# Fitting a nanobody to an Eisenbergiella response regulator

The nanobody covers a patch of an Eisenbergiella response regulator made of a strand, the loop that follows it and neighbouring helices. A tryptophan and other nonpolar side chains share this surface with glutamates and arginines.

Target sequence: MEVVIFYDKEAEWYKQCMSEPETDCRLYFRPWEKVYENEWLEEGGPSLAAVVVNGAAGMNCCHEIRKRSRGLPVLWVSDQEGFLAESRRIPVQEFWTQPVSCRLLKRIIQCMLAEYRKSRPSG

Starting nanobody: QVQLQESGGGLVQAGGSLRLSCATSTHTLSRYPMAWFRQAPGKEREFVAVLYNFLGLTDYANSVKNRFTISRDNAKNTVYLQMNSLKPEDTAVYYCAAHTRNGTLTKPSDFDNWGQGTQVTVSS

Modelled complex:
Amino acid sequence: MEVVIFYDKEAEWYKQCMSEPETDCRLYFRPWEKVYENEWLEEGGPSLAAVVVNGAAGMNCCHEIRKRSRGLPVLWVSDQEGFLAESRRIPVQEFWTQPVSCRLLKRIIQCMLAEYRKSRPSG
Amino acid sequence: QVQLQESGGGLVQAGGSLRLSCATSTHTLSRYPMAWFRQAPGKEREFVAVLYNFLGLTDYANSVKNRFTISRDNAKNTVYLQMNSLKPEDTAVYYCAAHTRNGTLTKPSDFDNWGQGTQVTVSS
């Protein structure tokens, strides 16, 4: 499974402390502006997208992901609680507010991936 | 606003076990991240454990990891702290806390609702 993590300057430090949550899972980090490019969707795309992006840029990133993929699970970590209502409209699967530690972010991703496996139609 | 009431504190010998309860006024307990904090005399409140409102996700202070377990019973609107292998340094007033959002919830300032506390004393 592959997880893309879109980040802004305030969240870049996650690259230094995050490790893969499981041996069959790979994390790859992209500046959030890369959400508008096609690269992250190649080869079938990721199993989960995390948007760790403050302010309206985070909201725009989540909207773009949802525009391109209706089924991709999205985790949105924002600095603003006020985006909770919008997170439900987009929708994203999980909305969390900063601060979120590296260890906590990894555990949230692990839980979301495990939930995704249970909902897969393979049986 | 959530009303919180702790119970189950008392005196216990080192190595013993105790279960604290936190009764809540809401029938929607599963919607709230819940935590336990403790405060020894002359010290600030310190984080013990948190139960997030997300797939049963929990976290613990390093000093209590593998000895304490936070859990909830939504039918009883109650949160528990199971404390095993107790040490004298676990002696404190234990507080239940609730908040309305997920995030790293490890500081007293992260929580808007508090119980009144229950005393736990661990004798050597």
């Amino acid at each position: 499974m592959e997880v893309v993590i879109f980040y802004d300057k305030e969240a870049e430090w996650y690259k230094q402390c995050m490790s893969e949550p499981e041996t069959d899972c790979r994390l790859y980090f992209r500046p959030w502006e890369k959400v508008y490019e096609n690269e992250w969707l190649e080869e079938g795309g990721p199993s989960l997208a995390a948007v760790v992006v403050n302010g309206a840029a985070g909201m725009n990133c989540c909207h773009e992901i949802r525009k391109r993929s209706r089924g991709l699970p999205v985790l949105w970590v924002s600095d603003q609680e006020g985006f909770l209502a919008e997170s439900r409209r987009i929708p994203v699967q999980e909305f969390w507010t900063q601060p979120v530690s590296c260890r906590l972010l990894k555990r949230i991703i692990q839980c979301m991936l495990a939930e995704y496996r249970k909902s897969r139609p393979s049986g | 606003q959530v009303q919180l009431q702790e119970s189950g504190g008392g005196l216990v010998q080192a190595g013993g076990s105790l279960r604290l309860s936190c009764a809540t006024s809401t029938h929607t307990l599963s919607r709230y991240p819940m935590a336990w904090f403790r405060q020894a005399p002359g010290k600030e409140r310190e984080f013990v454990a948190v139960l997030y409102n997300f797939l049963g996700l929990t976290d613990y202070a390093n000093s209590v990891k593998n000895r304490f377990t936070i859990s909830r019973d939504n039918a009883k609107n109650t949160v528990y702290l199971q404390m095993n292998s107790l040490k004298p340094e676990d002696t404190a007033v234990y507080y239940c806390a609730a908040h309305t959002r997920n995030g790293t919830l490890t500081k007293p300032s992260d929580f808007d609702n508090w119980g009144q506390g229950t005393q736990v004393t661990v004798s050597s």

All structures and binding outcomes here are computed by a model, and none is measured. Residues are numbered sequentially along each chain, not by an antibody scheme, and belong to the binder unless marked as the target's. Each step modifies the running best, initially the starting nanobody, and is carried forward only if it ranks higher.

## Step 1

What do Thr58Gly in CDR2 and Asn102Met and Thr104Ser in CDR3 do together?

Prediction: They are predicted to be deleterious. Originally, the Thr58 backbone hydrogen-bonds to target Arg107, Asn102 rests on target Trp96, and Thr104 hydrogen-bonds to the backbone of target Pro99. The variant cannot be placed reliably, and no single replacement can be blamed.

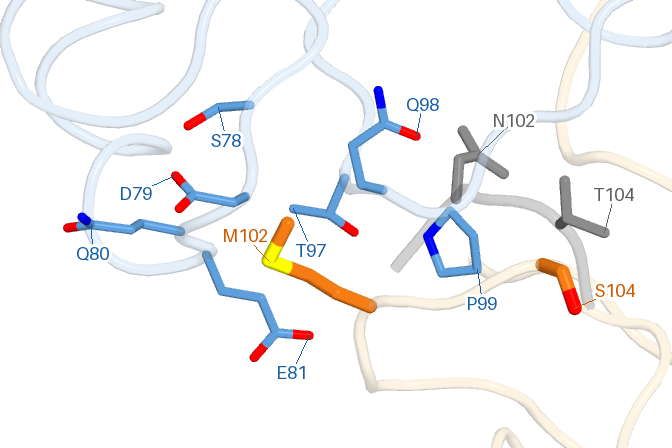
Asn102Met and Thr104Ser overlaid on the earlier pose near target Glu81, Thr97 and Pro99, with old side chains gray, new ones orange and target residues blue. Only one of the repeated predictions is pictured each time, with dashes for its possible hydrogen bonds; the description keeps to bonds found in a majority of the models.

## Step 2

How does Thr106Leu in CDR3 fare?

Prediction: It ranks lower. Thr106 has no lasting contact with the target, and the leucine variant's placement is uncertain, so contacts do not explain the drop.

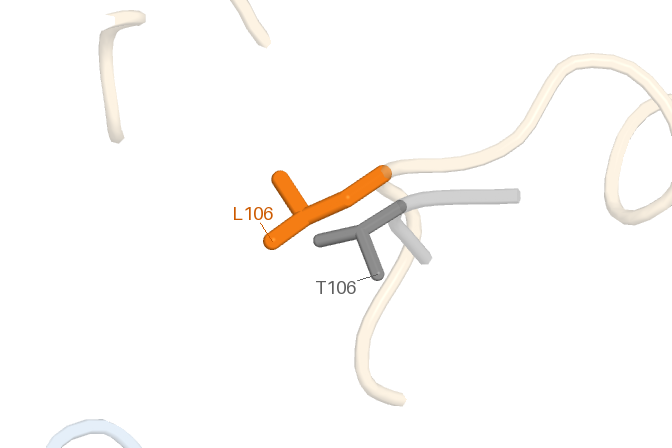
The site of Thr106Leu, with no target residue close enough to draw.

## Step 3

What follows from Phe54Val and Asp59Trp in CDR2?

Prediction: Predicted binding is reduced. Phe54 nestles among target Glu94, Trp96, Ile108, Cys111 and Met112, while Asp59 forms salt bridges with target Arg103 and Arg107. No dependable complex emerges, but valine would probably fill less of that largely nonpolar site, and tryptophan cannot form a salt bridge.

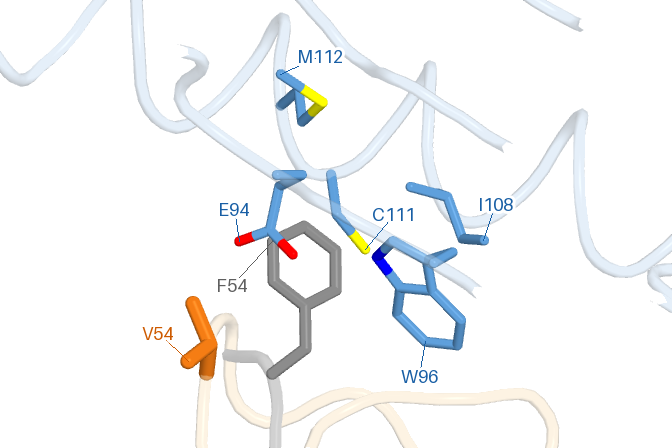
Phe54Val among target Glu94, Trp96, Ile108, Cys111 and Met112.

## Step 4

What happens with Leu55Gly and Leu57Ile in CDR2 plus Thr104Glu in CDR3?

Prediction: The variant ranks higher and becomes the running best. Leu55 lay against target Cys111 and Glu115, whereas glycine only grazes the cysteine. Ile57 keeps leucine's contact with target Arg107 and also reaches target Ile108 and Cys111. Glu104 still touches target Pro99, now bonding backbone to backbone, and adds a hydrogen bond to the backbone of target Ser101.

Broader helix packing and the extra loop bond may outweigh the accompanying loss of Asp59's salt bridge to target Arg107, though the replacements' contributions cannot be separated.

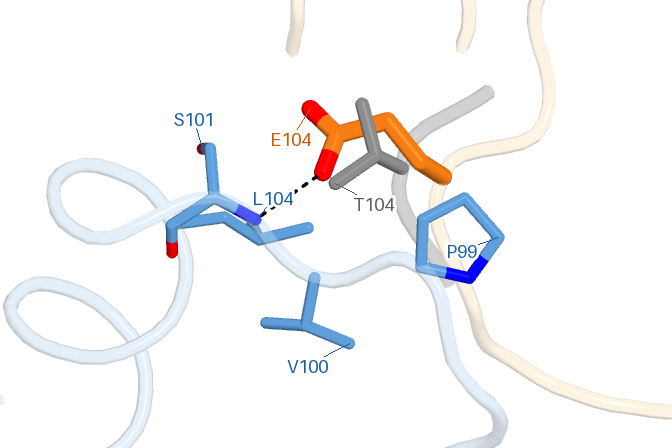
Thr104Glu beside target Pro99, Val100, Ser101 and Leu104.

## Step 5

How do Tyr52Ile and Phe54Trp in CDR2 combine with Glu104Gln?

Prediction: The design is far less likely to bind, by the model. Tyr52 lies against target Trp96 and Leu104, Phe54 shares that tryptophan, and Glu104 holds the target loop. Shrinking one aromatic residue while enlarging the other may spoil their fit, although the new geometry is unresolved.

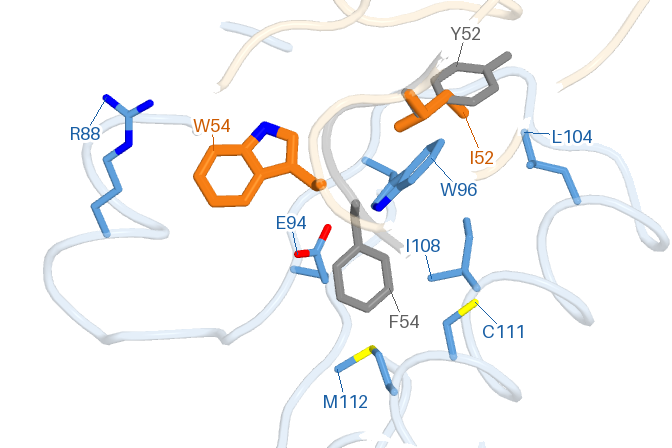
Tyr52Ile and Phe54Trp overlaid on the earlier pose near target Trp96, Leu104 and Met112.

## Step 6

What is the effect of His99Leu, Asn102His and Gly103Arg in CDR3?

Prediction: Predicted binding is sharply reduced. His99 and Gly103 only brush the target, but Asn102 touches target Trp96 and hydrogen-bonds through its backbone to target Thr97. The model settles on no arrangement for the variant, perhaps because this pairing with the strand is disturbed.

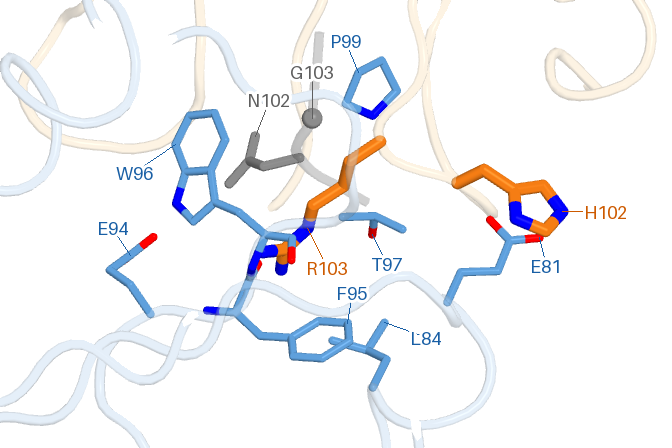
Asn102His and Gly103Arg overlaid on the earlier pose near target Trp96, Thr97 and Pro99.

## Step 7

What does Tyr52Trp do alone?

Prediction: It is predicted to be strongly deleterious. Tyrosine fits against target Trp96 and Leu104, while tryptophan yields no trustworthy placement. Aromatic character alone seems insufficient, and the ring's size or hydroxyl may matter.

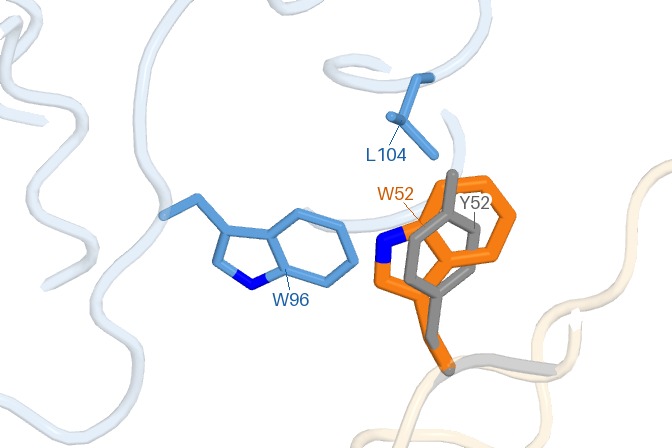
Tyr52Trp overlaid on the earlier pose beside target Trp96 and Leu104.

## Step 8

Where does a design with Glu104Ala and Pro108Glu in CDR3 rank?

Prediction: It ranks far lower. Alanine lacks the polar side chain with which Glu104 reaches the backbone of target Ser101, a plausible cost. Pro108 makes no regular target contact but could shape CDR3. Without a reliable structure, either replacement could be responsible.

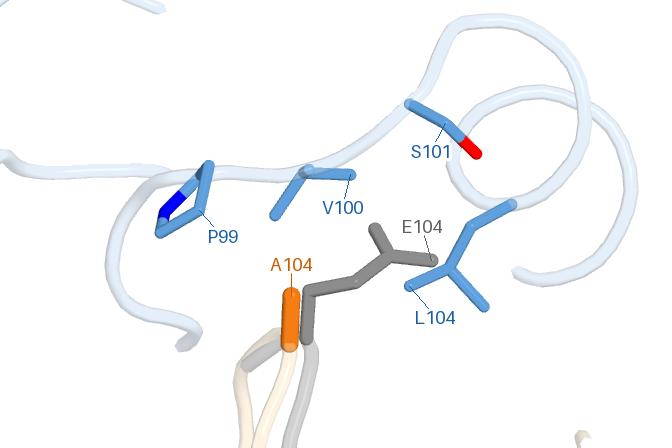
Glu104Ala beside target Pro99, Val100, Ser101 and Leu104.

## Step 9

What comes of Tyr52Val with Thr58Gln?

Prediction: Predicted binding is greatly reduced. Valine probably cannot span target Trp96 and Leu104 as tyrosine does. Thr58 bonds to target Arg107 through its backbone, which glutamine could in principle preserve, but the variant's position is too uncertain to tell.

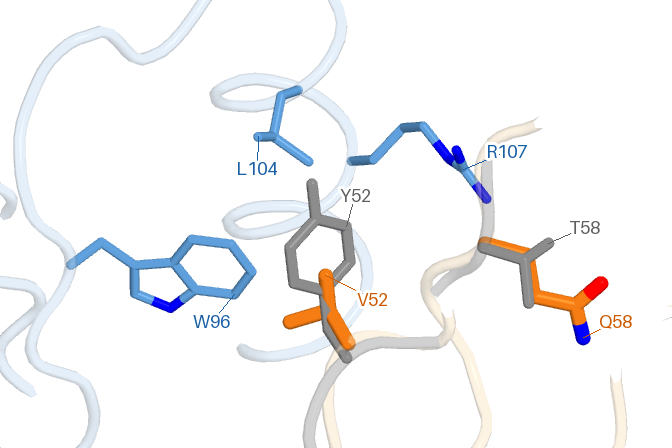
Tyr52Val and Thr58Gln overlaid on the earlier pose near target Trp96, Leu104 and Arg107.

## Step 10

How does the design respond to Gly103Lys with Thr106Leu?

Prediction: Predicted binding is improved, and both join the running best. Like glycine, Lys103 only skims the target around Trp96 to Pro99, and position 106 still has no steady partner. Nearby, Glu104 gains packing against target Leu104, while Arg101 loses it against target Thr97. The benefit may be indirect. Since Thr106Leu alone ranks lower in step 2, either lysine drives the gain or leucine's effect depends on its neighbours.

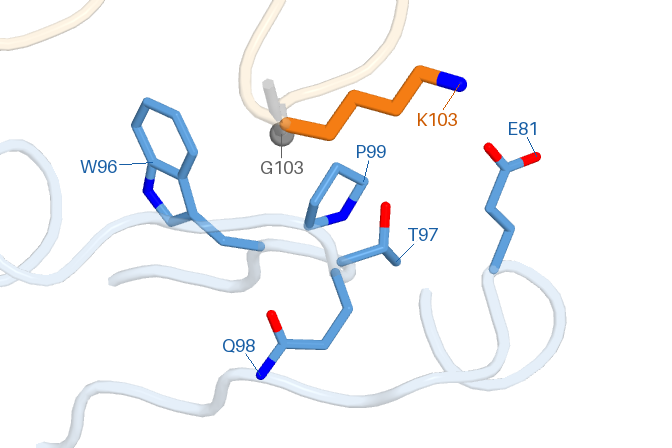
Gly103Lys near target Trp96, Thr97, Gln98 and Pro99.

## Step 11

What does Phe111Val in CDR3 do?

Prediction: The variant is less likely to bind, by the model. Neither side chain steadily touches the target, yet two backbone hydrogen bonds disappear: one from Asn102 to target Thr97 and one from Glu104 to target Pro99. Phe111 may brace CDR3 in a way that the smaller valine cannot.

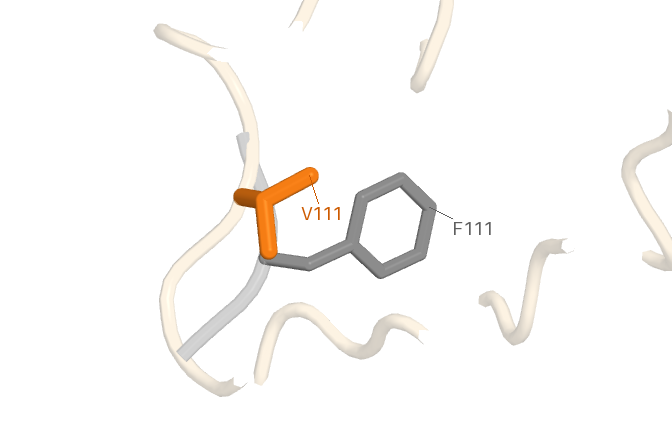
The site of Phe111Val, with no target residue close enough to draw.

## Step 12

How do Lys103Arg, Glu104Gln and Lys107Gly in CDR3 fare together?

Prediction: They rank far lower. Lys103 touches the target lightly, Glu104 bonds to target Pro99 and Ser101, and Lys107 has no consistent partner. Glycine might loosen the loop or arginine crowd it, but there is no credible model of the new contacts.

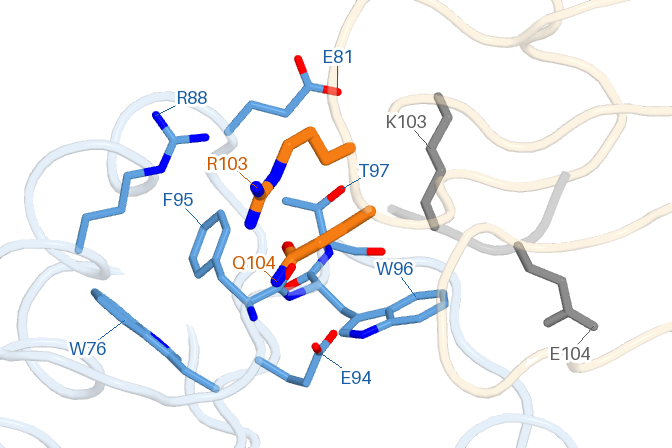
Lys103Arg and Glu104Gln overlaid on the earlier pose near target Glu81, Trp96 and Thr97.

## Step 13

What is the effect of Pro33Asn in CDR1?

Prediction: It is predicted to be strongly beneficial and enters the running best. Neither residue makes a lasting target contact. Elsewhere, Arg101 gains packing against target Leu84, while Asn102 loses one hydrogen bond to target Thr97. Exchanging the rigid proline may let the loops settle differently, although the contacts explain so large a gain only in part.

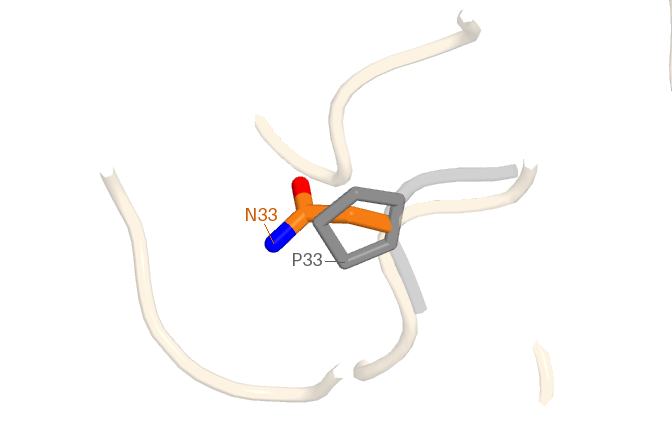
The site of Pro33Asn, with no target residue close enough to draw.

## Step 14

What happens with Phe54Tyr, Asp59Gly and Asn102Phe?

Prediction: The design is much less likely to bind, by the model. Tyr54 gains a hydrogen bond to target Glu115 but loses target Ile108 and Met112, suggesting that a hydroxyl suits this nonpolar site poorly. Gly59 gives up the salt bridge to target Arg103. Phe102 keeps asparagine's contacts, yet Arg101 leaves target Leu84. Any of these losses could contribute.

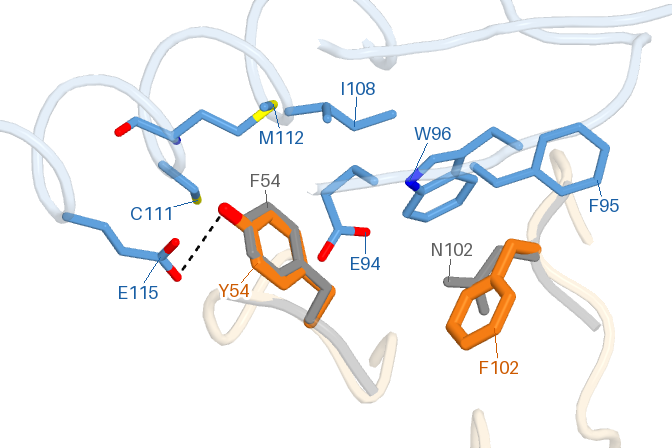
Phe54Tyr and Asn102Phe near target Trp96, Ile108, Met112 and Glu115.

## Step 15

What does Glu104Gln do alone?

Prediction: It is predicted to be neutral, so glutamate stays. Glutamine retains the hydrogen bonds to target Pro99 and Ser101 and the contact with target Leu104, and also rests against the proline. Reach and hydrogen bonding apparently matter more than charge, which points to the other replacements in steps 5 and 12.

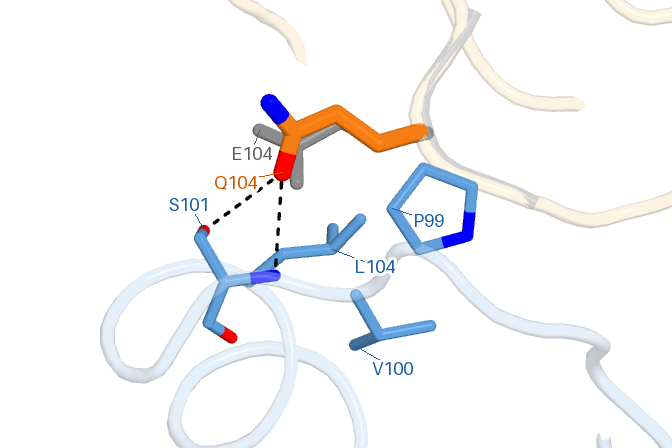
Glu104Gln beside target Pro99, Val100, Ser101 and Leu104.

## Step 16

What follows from Arg31Asn in CDR1 with Pro108Glu?

Prediction: Predicted binding is essentially unchanged, and neither is kept. Neither position engages the target steadily, before or after. Tolerance of Pro108Glu here makes Glu104Ala the likelier cause in step 8, though the backgrounds differ.

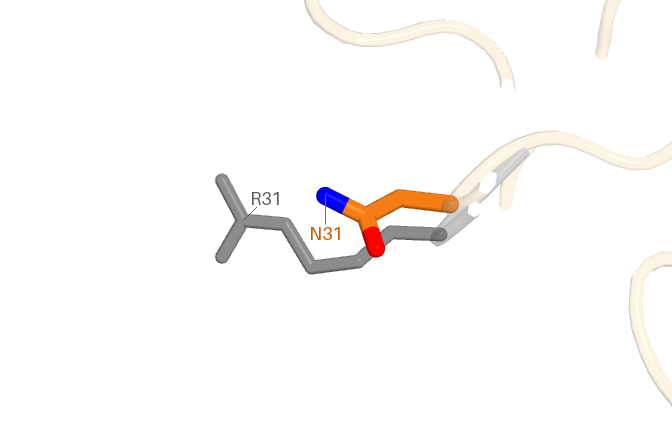
The site of Arg31Asn, with no target residue close enough to draw.

## Step 17

Where do Arg101Lys and Lys103Leu in CDR3 place the design?

Prediction: It ranks far lower. Lys101 preserves the salt bridge to target Glu81 but lacks arginine's contact with target Leu84. Leu103 presses on target Thr97, which lysine only brushed, and Glu104 adds packing against target Ser101. Charge alone may not suffice at position 101, though leucine could also be responsible.

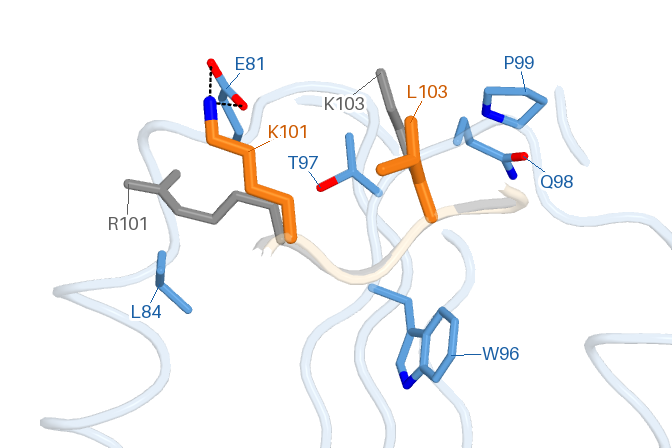
Arg101Lys and Lys103Leu near target Glu81, Leu84 and Thr97.

## Step 18

How does Asn102Tyr fare?

Prediction: It is predicted to be strongly deleterious. Tyrosine keeps the contact with target Trp96 and the backbone bond to target Thr97, but Arg101 again loses target Leu84. As with phenylalanine in step 14, a bulky ring may displace the neighbouring arginine.

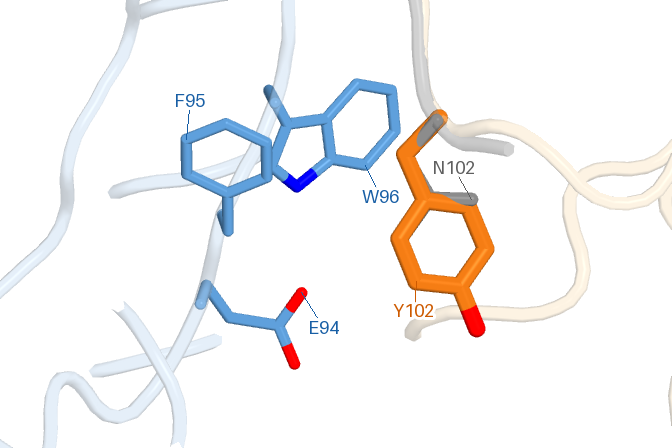
Asn102Tyr beside target Glu94, Phe95 and Trp96.

## What this target wants from a binder

The best design overall comes from step 13. It carries Pro33Asn, Leu55Gly, Leu57Ile, Gly103Lys, Thr104Glu and Thr106Leu, ranks far above the start and has a confidently predicted interface.

Final nanobody: QVQLQESGGGLVQAGGSLRLSCATSTHTLSRYNMAWFRQAPGKEREFVAVLYNFGGITDYANSVKNRFTISRDNAKNTVYLQMNSLKPEDTAVYYCAAHTRNKELLKPSDFDNWGQGTQVTVSS

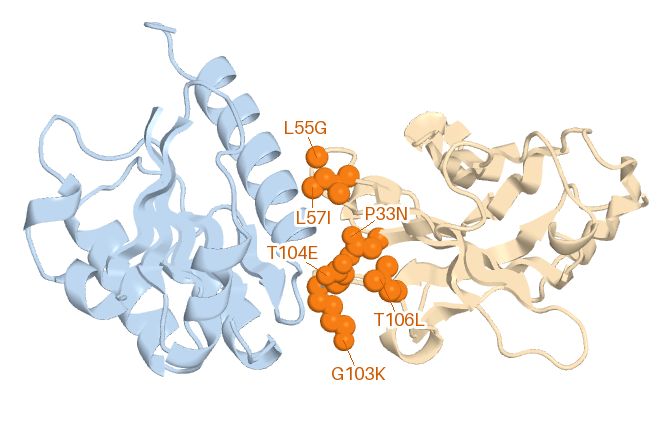
The whole final complex, with the target pale blue, the binder pale orange and side chains that differ from the start as orange spheres.

In CDR2, the predictions favor tyrosine at 52 against target Trp96 and Leu104, and phenylalanine at 54 among target Trp96, Ile108, Cys111 and Met112. Nonpolar Ile57 covers the helix, the Thr58 backbone bonds to target Arg107, and acidic Asp59 pairs with target Arg103.

In CDR3, they favor arginine at 101, reaching both target Glu81 and Leu84, and a compact asparagine at 102 along the target strand. Position 104 suits a long polar side chain, glutamate or glutamine, that bonds to target Ser101. Away from direct contact, Asn33 and Phe111 are preferred, possibly for their effect on loop shape.

The predictions argue against resizing the aromatic residues at 52 and 54, adding bulk at 102, shrinking Phe111, or stripping the polar side chains at 59 and 104. The evidence against changes at 54, 59 and 101, and against alanine at 104, comes only from combined replacements.